# Substitutions in a minibinder against a tetratricopeptide repeat protein

The target was a tetratricopeptide repeat protein: MNHSANINHDAVLRARVALLGSAKPSVRERVAAYRVLAQVSPLAYLPLLSAALWKYSRYEFAHRPDIALALRAESVAAARRVYAMEPGRADLLVTALIHYREQLVLMDRREEARGVEEEITRMGSGGR

The starting minibinder was: SEEEEFIRILAQFPDALIEIDEELEEELSEESEELISEMASIIASAFANPEKREEEIEKLAKIFPKLLSSLASQ

Predicted complex (target, then binder):
């Protein structure tokens, strides 16, 4: 009786097979698999997901800064979840926030970028 | 958890936008492009602001049908 799990076990199996069956999965394939696998193994896959979302944003969506920003926001959300579970991983969250701020600056969204910079500074000073 | 459920739901929207952008790239009307940009902004806000996440998901539920309608009229 595992109905409360709300996890698509077929999707988990397919994600594991996709990663094992490809010698060099694309960043798009890795993001898709890590989104699924993070549901069952968050500490193993959320760091991988955060990094892959940034790479996906950076290398494939320079022409769509709006989509790039959404992917970097998801990267931050993944890193926050890791930090909530492992406070020693503030480094992952700071990295994701730097990338998100960088995208906001590229989009000339300076007030929002300033707010993100303030958060980065607070994390670096130990003012958590 | 409830937050994990919201994150899982939200993660489906970037994929939907990417598929639309890839398949219809040069065929997108100005209205459709504006709706995609607005959706991307809402998605970013939902991920970045946990306390607004449910509100932002509700916005996506209203705007996505408008995008589909705009695409169908092209």
């Amino acid at each position: 009786m595992n109905h409360s799990a709300n996890i698509n076990h077929d999707a988990v199996l397919r994600a594991r097979v996709a990663l094992l069956g490809s010698a060099k999965p694309s960043v798009r394939e890795r993001v898709a698999a890590y989104r699924v696998l993070a549901q069952v193994s968050p500490l193993a896959y959320l760091p991988l997901l955060s990094a892959a979302l940034w790479k996906y944003s950076r290398y494939e969506f320079a022409h769509r800064p709006d989509i790039a920003l959404a992917l970097r926001a998801e990267s931050v959300a993944a890193a926050r979840r890791v930090y909530a579970m492992e406070p020693g991983r503030a480094d992952l969250l700071v990295t994701a926030l730097i990338h998100y701020r960088e995208q906001l600056v590229l989009m000339d969204r300076r007030e929002e970028a300033r707010g993100v910079e303030e958060e980065i500074t607070r994390m670096g000073s130990g003012g958590r | 958890s409830e937050e994990e459920e919201f994150i899982r739901i939200l993660a489906q929207f970037p994929d939907a936008l990417i598929e639309i952008d890839e398949e219809l790239e040069e065929e997108l009307s100005e209205e459709s492009e504006e709706l995609i940009s607005e959706m991307a902004s809402i998605i970013a806000s939902a991920f970045a602001n946990p306390e607004k996440r449910e509100e932002e998901i509700e916005k996506l539920a209203k705007i996505f049908p408008k995008l589909l309608s705009s695409l169908a009229s092209q």

All structures and binding outcomes here were computed, not measured.

## Helix 2 and the target's Asp66 to Ala77 stretch

The first variant carried F47R in the binder's helix 2, where Phe47 had rested against the target's Ala73, Glu74 and Ala77. The predicted effect on binding was strongly unfavorable. The variant could not be placed on the target with confidence, so its contacts were unknown. A patch made largely of alanines probably offered little to compensate for burying a charge, even with Glu74 nearby.

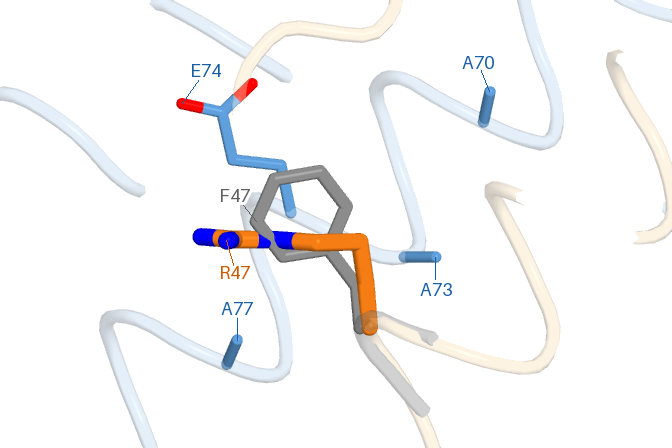
F47R beside target Ala70, Ala73, Glu74 and Ala77, with the old side chain in gray, the new one in orange and target residues in blue. These views use one predicted model apiece and draw its polar contacts as dashes; the discussion ignores those that don't recur across predictions.

A40V enlarged the binder's Ala40, which sat against target Asp66. It yielded a binder predicted to grip the target far less firmly than the baseline, which was still the starting design. Val40 met the same aspartate, so the contacts alone did not explain the loss. Possibly the helices lay too close here for a branched side chain.

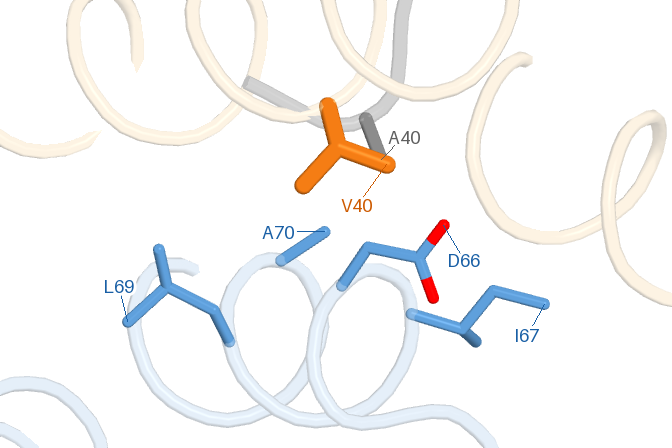
A40V with target Asp66, Ile67, Leu69 and Ala70.

One turn along, A44V replaced a binder alanine that lay against the target's Leu69 and Ala70. This variant was one to drop, with worse predicted binding. Val44 kept those neighbors and reached Ala73, and binder Glu33 gained a salt bridge to target Arg64. However, binder Glu4 lost its bridge to target Arg81, and binder Ile18 came away from target Ile67. The extra bulk may have shifted how the whole binder sat.

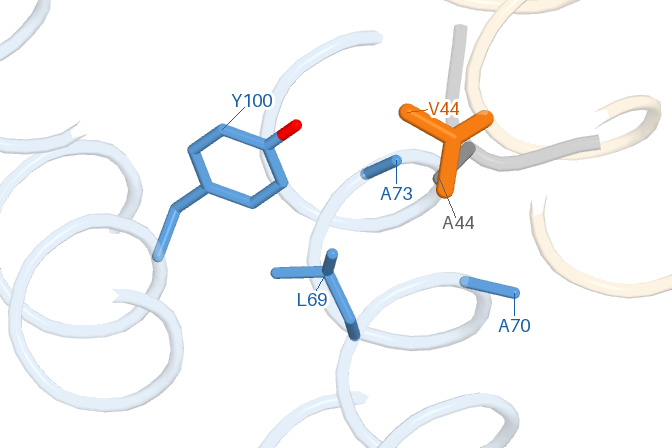
A44V with target Leu69, Ala70, Ala73 and Tyr100.

## Helix 1 near the target's Arg81 and Arg35

I7E put an acid in place of the binder's Ile7, which only grazed target Ala77 and Arg81. With it included, the binder was expected to underperform the baseline. Glu7 did form a salt bridge with Arg81, and binder Ile18 picked up target Leu71, so the contacts gave no clear cause. Exposed salt bridges often earn little, since both charges are already well solvated by water.

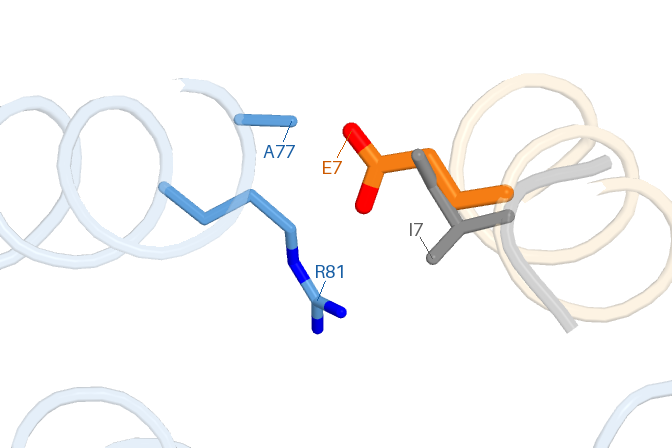
I7E with target Ala77 and Arg81.

D15F swapped the binder's Asp15, a salt-bridge partner of target Arg35, for an aromatic ring. Under this substitution, modelled binding was far worse. Phe15 lay against the target's Val31, Ala32 and Arg35, and binder Glu19 gained a bridge to target Arg28. The wider contact apparently could not replace the charge pairing with Arg35.

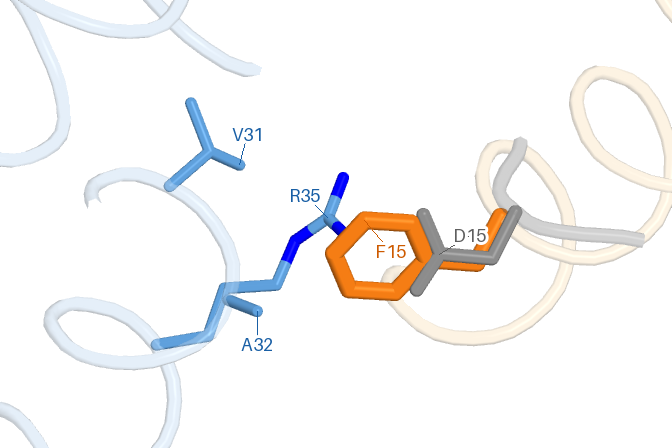
D15F with target Val31, Ala32 and Arg35.

## Around the target's Glu74

The next variant combined A11R and F47H. The binder's Ala11 had brushed target Arg35 and Glu74, while its Phe47 covered Ala73, Glu74 and Ala77. The upshot was much weaker predicted binding, and no reliable bound arrangement emerged. Histidine is smaller and more polar than phenylalanine, and the new arginine might have repelled Arg35, but neither substitution could be blamed separately.

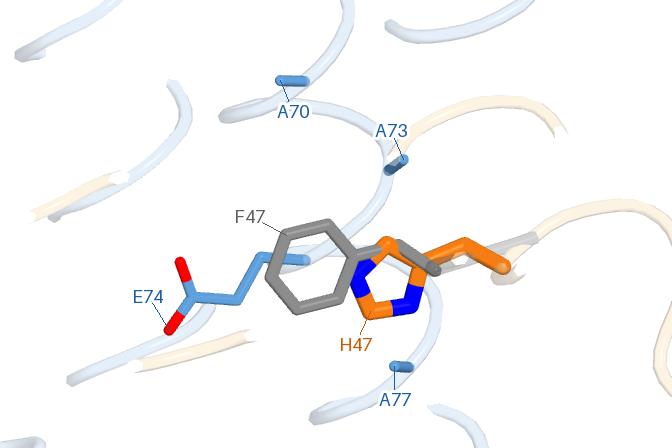
F47H with target Ala70, Ala73, Glu74 and Ala77.

F47K, made alone, replaced the same binder ring over the target's Ala73, Glu74 and Ala77. Its computed effect on binding was severely unfavorable. Again the binder found no dependable placement. Lysine could in principle have paired with Glu74, but as with arginine, a flexible charged chain seemed a poor stand-in for a flat nonpolar face.

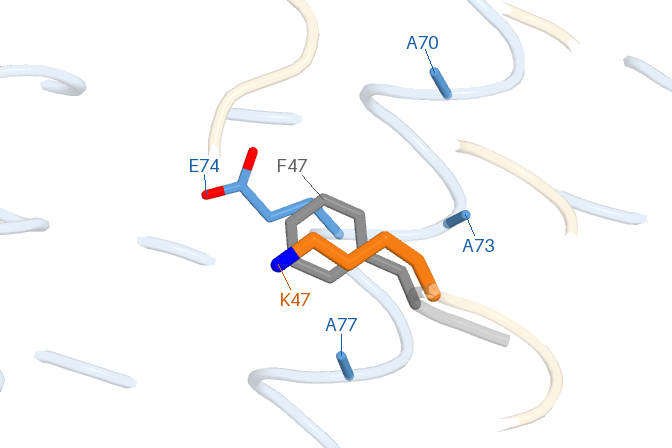
F47K with target Ala70, Ala73, Glu74 and Ala77.

## Helix 1 near the target's Arg28

E22V removed the binder's Glu22, which formed a salt bridge with target Arg28. The resulting binder was predicted to hold the target less firmly than the baseline. Val22 leaned on target Phe61 instead, and binder Ile18 gained target Leu71. These nonpolar contacts were presumably worth less than the lost charge pair.

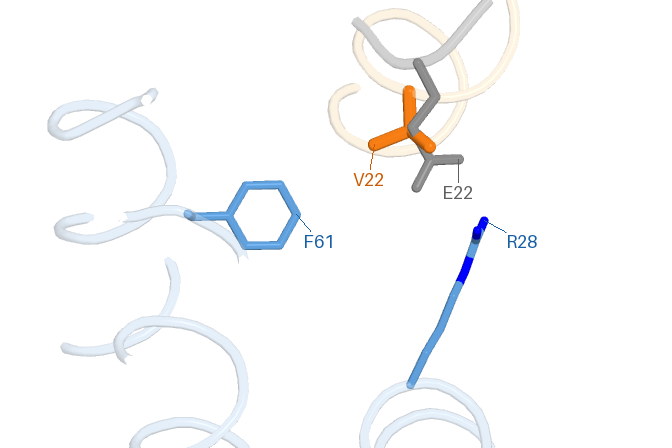
E22V with target Arg28 and Phe61.

E19K reversed the charge of the binder's Glu19, which made only glancing contact with target Arg28. The prediction was essentially no gain, no loss, and the baseline stayed. Lys19 remained at the fringe of Arg28, while binder Ile18 added target Leu71. The position was probably too loosely engaged for its charge to matter much.

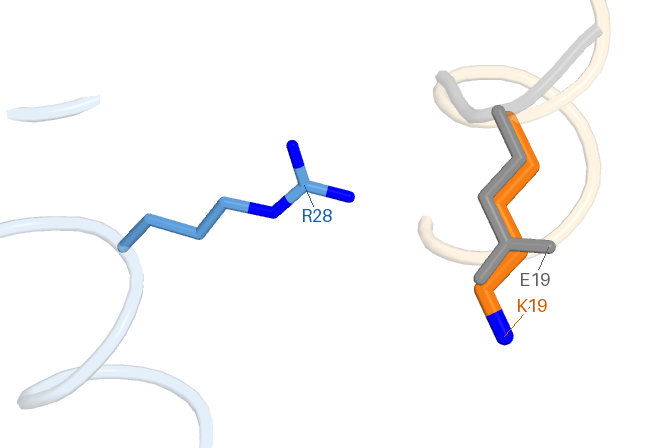
E19K with target Arg28.

## The edges of the helix 2 footprint

I36E changed the binder's Ile36, which lightly touched target Arg64 and Asp66. As long as it was included, the binder was expected to fall far short of the baseline. There was no trustworthy complex to inspect. Repulsion from Asp66 was one possible cause, and another was that the isoleucine had supported the binder's own fold.

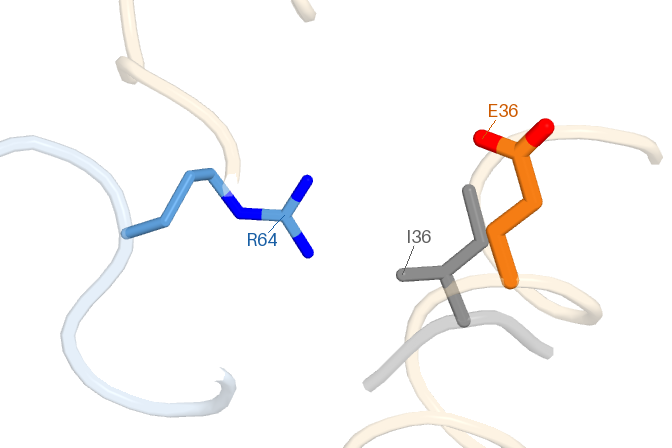
I36E with target Arg64, the variant superimposed on the baseline's pose.

A48E introduced the same acid at the binder's Ala48, just within reach of target Ala73, Arg80 and Tyr100. Under A48E, predicted binding was much poorer, and the binder's position on the target became uncertain. Despite the nearby arginine, the carboxylate may have landed in surroundings too nonpolar for it.

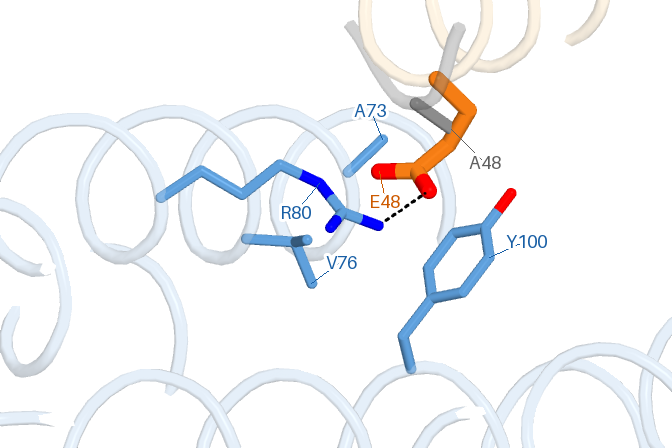
A48E with target Ala73, Val76, Arg80 and Tyr100.

## The nonpolar contacts of both helices

R8E and F47Y came together. The binder's Arg8 had rested on target Gln39, and its Phe47 on Ala73, Glu74 and Ala77. In short, the pair was modelled to bind far worse. Both new side chains kept the old partners, which left the result unexplained by contacts. The cost could have come from the charge reversal, from partly burying the tyrosine hydroxyl, or from both.

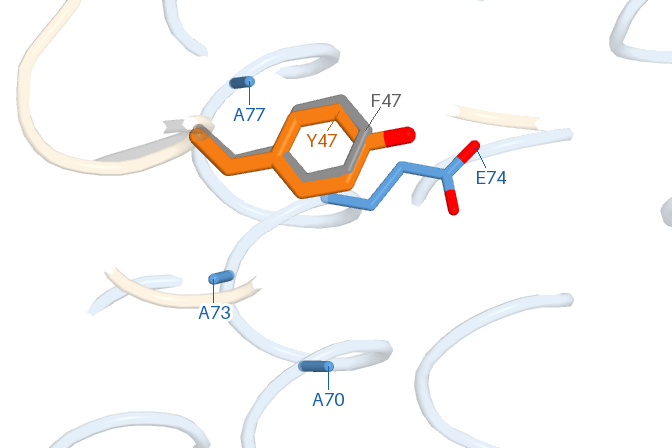
F47Y with target Ala70, Ala73, Glu74 and Ala77.

I18F placed a ring at the binder's Ile18, which nestled among target Tyr56, Phe61 and Ile67. The predicted effect was heavily unfavorable, and no convincing docked arrangement remained. Aromatic neighbors do not guarantee room for another ring, and this site probably suited the compact shape of isoleucine.

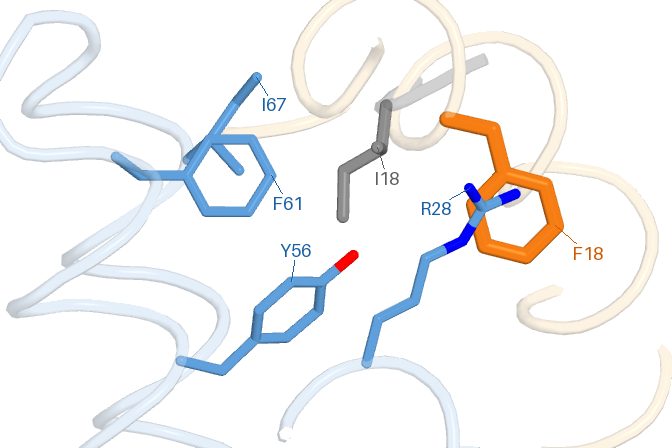
I18F with target Arg28, Tyr56, Phe61 and Ile67.

## The target's Arg109 loop

S41N lengthened the binder's Ser41, on helix 2, which scarcely reached Arg109 in a target loop. It yielded a binder predicted to grip more firmly, and this became the baseline. Asn41 formed a hydrogen bond with Arg109. The longer side chain likely closed the gap, and its amide oxygen is a natural acceptor for arginine.

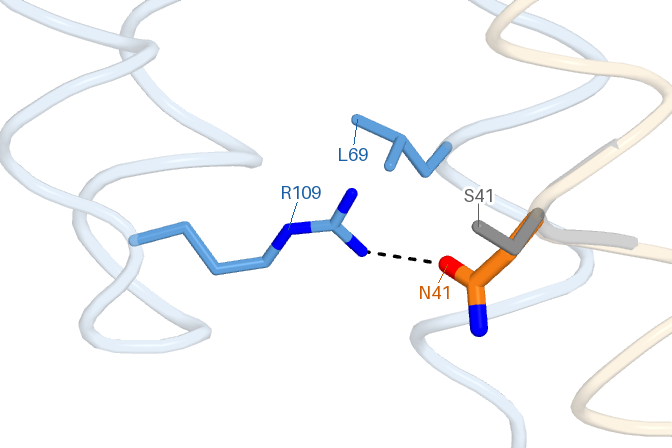
S41N with target Leu69 and Arg109.

## Helix 1 and the middle of helix 2

With Asn41 carried forward, R8E was paired with I18L. The binder's Arg8 had contacted target Gln39, and its Ile18 had contacted Tyr56, Phe61 and Ile67. This variant was a discard, with far worse computed binding. Glu8 had no stable partner, and Leu18 traded target Ile67 for Leu71. Binder Glu22 settled against target Arg28, while binder Asp21 lost its packing against Arg64. Both variants containing R8E had fared badly, but neither isolated it.

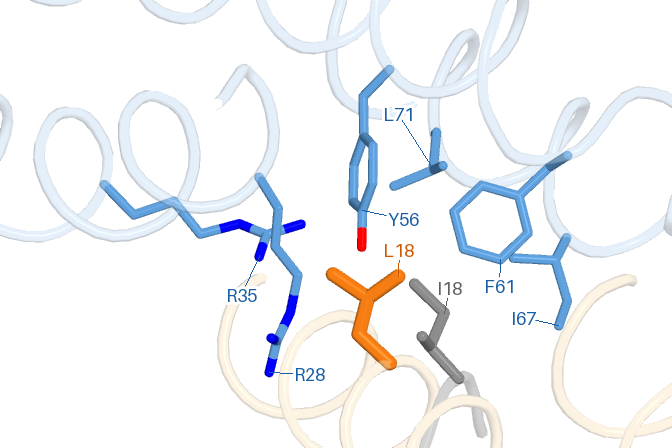
I18L with target Arg28, Arg35, Tyr56, Phe61, Ile67 and Leu71.

I7L and A44I were tried next. In this baseline, binder Ile7 lay against target Arg81, and binder Ala44 against Leu69 and Ala70. With both substitutions present, the binder was predicted to trail the baseline badly, and it could not be positioned reliably. Crowding at position 44 would fit the earlier valine result, although a contribution from Leu7 could not be excluded.

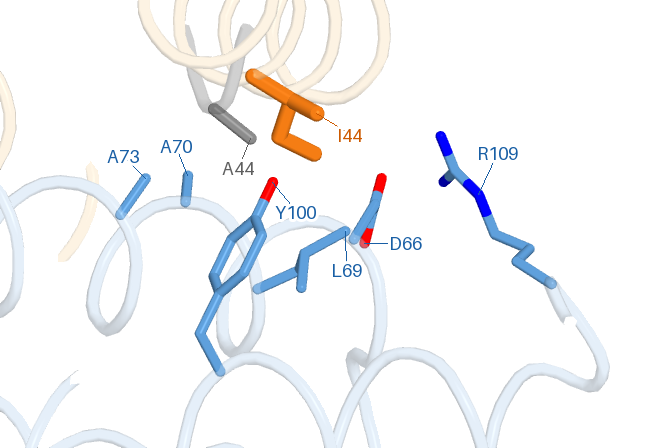
A44I with target Asp66, Leu69, Ala70, Ala73, Tyr100 and Arg109.

## Near the target's Arg64 and Tyr100

D21A and A48M altered opposite ends of the interface. Binder Asp21 had touched target Ile67 and formed a salt bridge with Arg64, while binder Ala48 now rested on target Tyr100. Under this pair, predicted binding was better, and both joined Asn41 in the baseline.

Ala21 stayed against Arg64 but gave up the salt bridge and Ile67. Met48 spread across the target's Ala73, Val76 and Tyr100, with a backbone hydrogen bond to Arg80. A flexible nonpolar chain filling that hollow would explain the gain and fit the poor showing of glutamate there, but A48M was never tested alone.

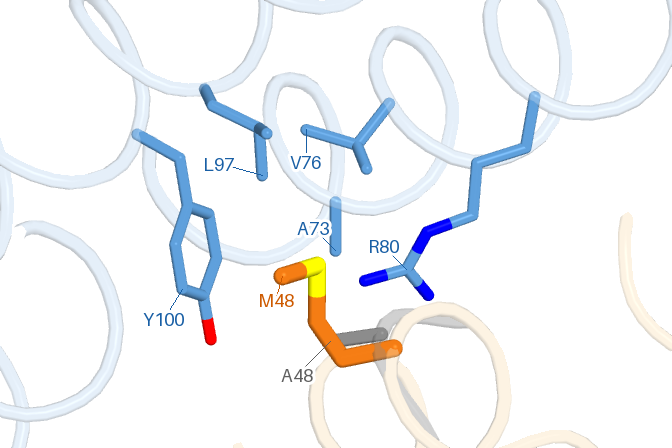
A48M with target Ala73, Val76, Arg80, Leu97 and Tyr100.

## Where both helices meet the target's Glu74

A11Q extended the binder's Ala11, which only skimmed target Arg35 and Glu74. The verdict was better predicted binding, so it too was carried forward. Gln11 lay along Arg35 and hydrogen-bonded to Glu74. A neutral amide, able to both donate and accept hydrogen bonds, plausibly suited a spot between opposite charges. Binder Glu22 also left target Arg28 for a salt bridge with Arg64, plus packing and a hydrogen bond with His63, which may have contributed.

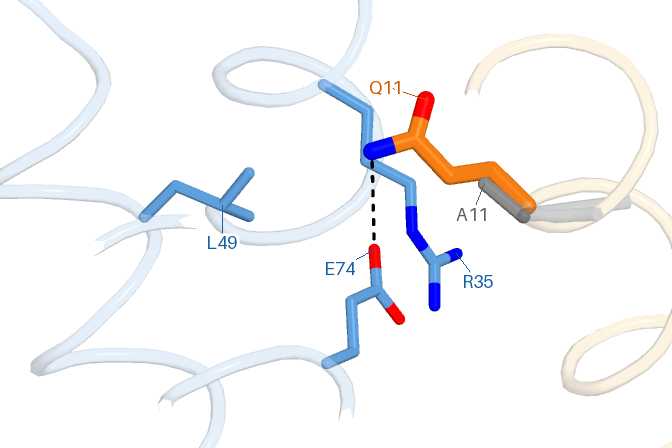
A11Q with target Arg35, Leu49 and Glu74.

F47I exchanged the binder's Phe47, still over target Ala73, Glu74 and Ala77, for a branched aliphatic residue. Its modelled effect on binding was sharply unfavorable. Ile47 kept Ala73 and Glu74 but missed Ala77, and binder Gln11 lost its hydrogen bond to Glu74. Binder Glu22 returned to target Arg28, giving up Phe61 and the hydrogen bond to His63, while binder Ile7 gained target Arg81. Being nonpolar was apparently insufficient without the ring's reach and shape.

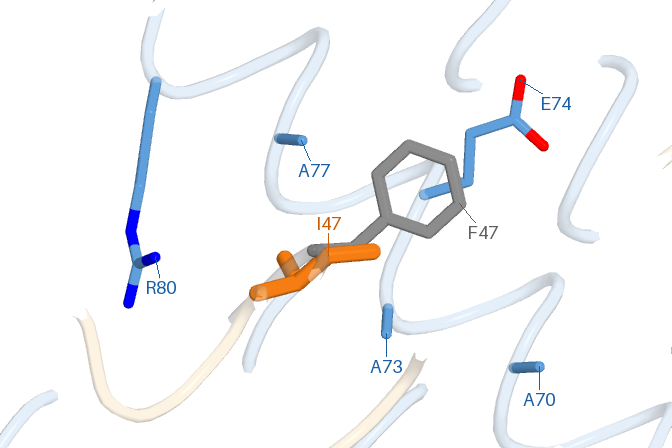
F47I with target Ala70, Ala73, Glu74, Ala77 and Arg80.

## The whole interface

The best design carried A11Q, D21A, S41N and A48M. Its complex was modelled with confidence, and it was predicted to bind far better than the starting design.

Its sequence was: SEEEEFIRILQQFPDALIEIAEELEEELSEESEELISEMANIIASAFMNPEKREEEIEKLAKIFPKLLSSLASQ

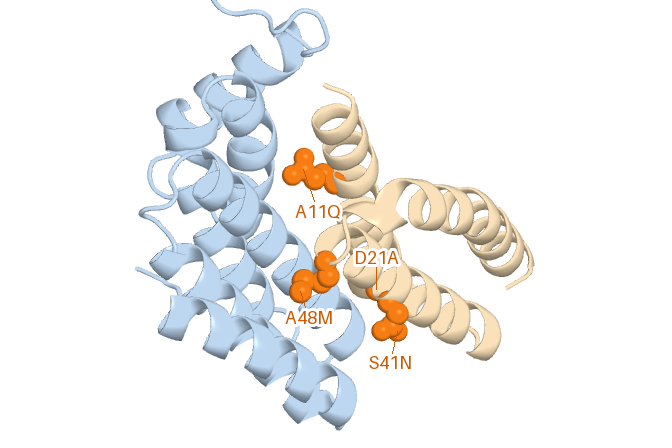
The final complex, with the target in pale blue, the binder in pale orange and the side chains changed from the start as orange spheres.

On the binder's helix 2, the predictions favored a close fit against the target's alanine-rich helix: alanine at 40 and 44, and phenylalanine at 47, where every variant with a replacement did far worse. Around that center, they favored asparagine at 41 to reach target Arg109 and, in combination with Ala21, methionine at 48 beside target Val76 and Tyr100.

On helix 1, they favored isoleucine at 18 against the target's Tyr56, Phe61 and Ile67, acids at 15 and 22 to pair with target arginines, and glutamine at 11 between target Arg35 and Glu74.

The predictions argued against branched bulk at binder positions 40 and 44, a ring at 15 or 18, glutamate at 7, 36 or 48, and, less certainly, reversing the charge of Arg8. Each variant with a predicted gain left the central contacts in place and lengthened a small, lightly engaged side chain with chemistry that matched the neighboring target surface.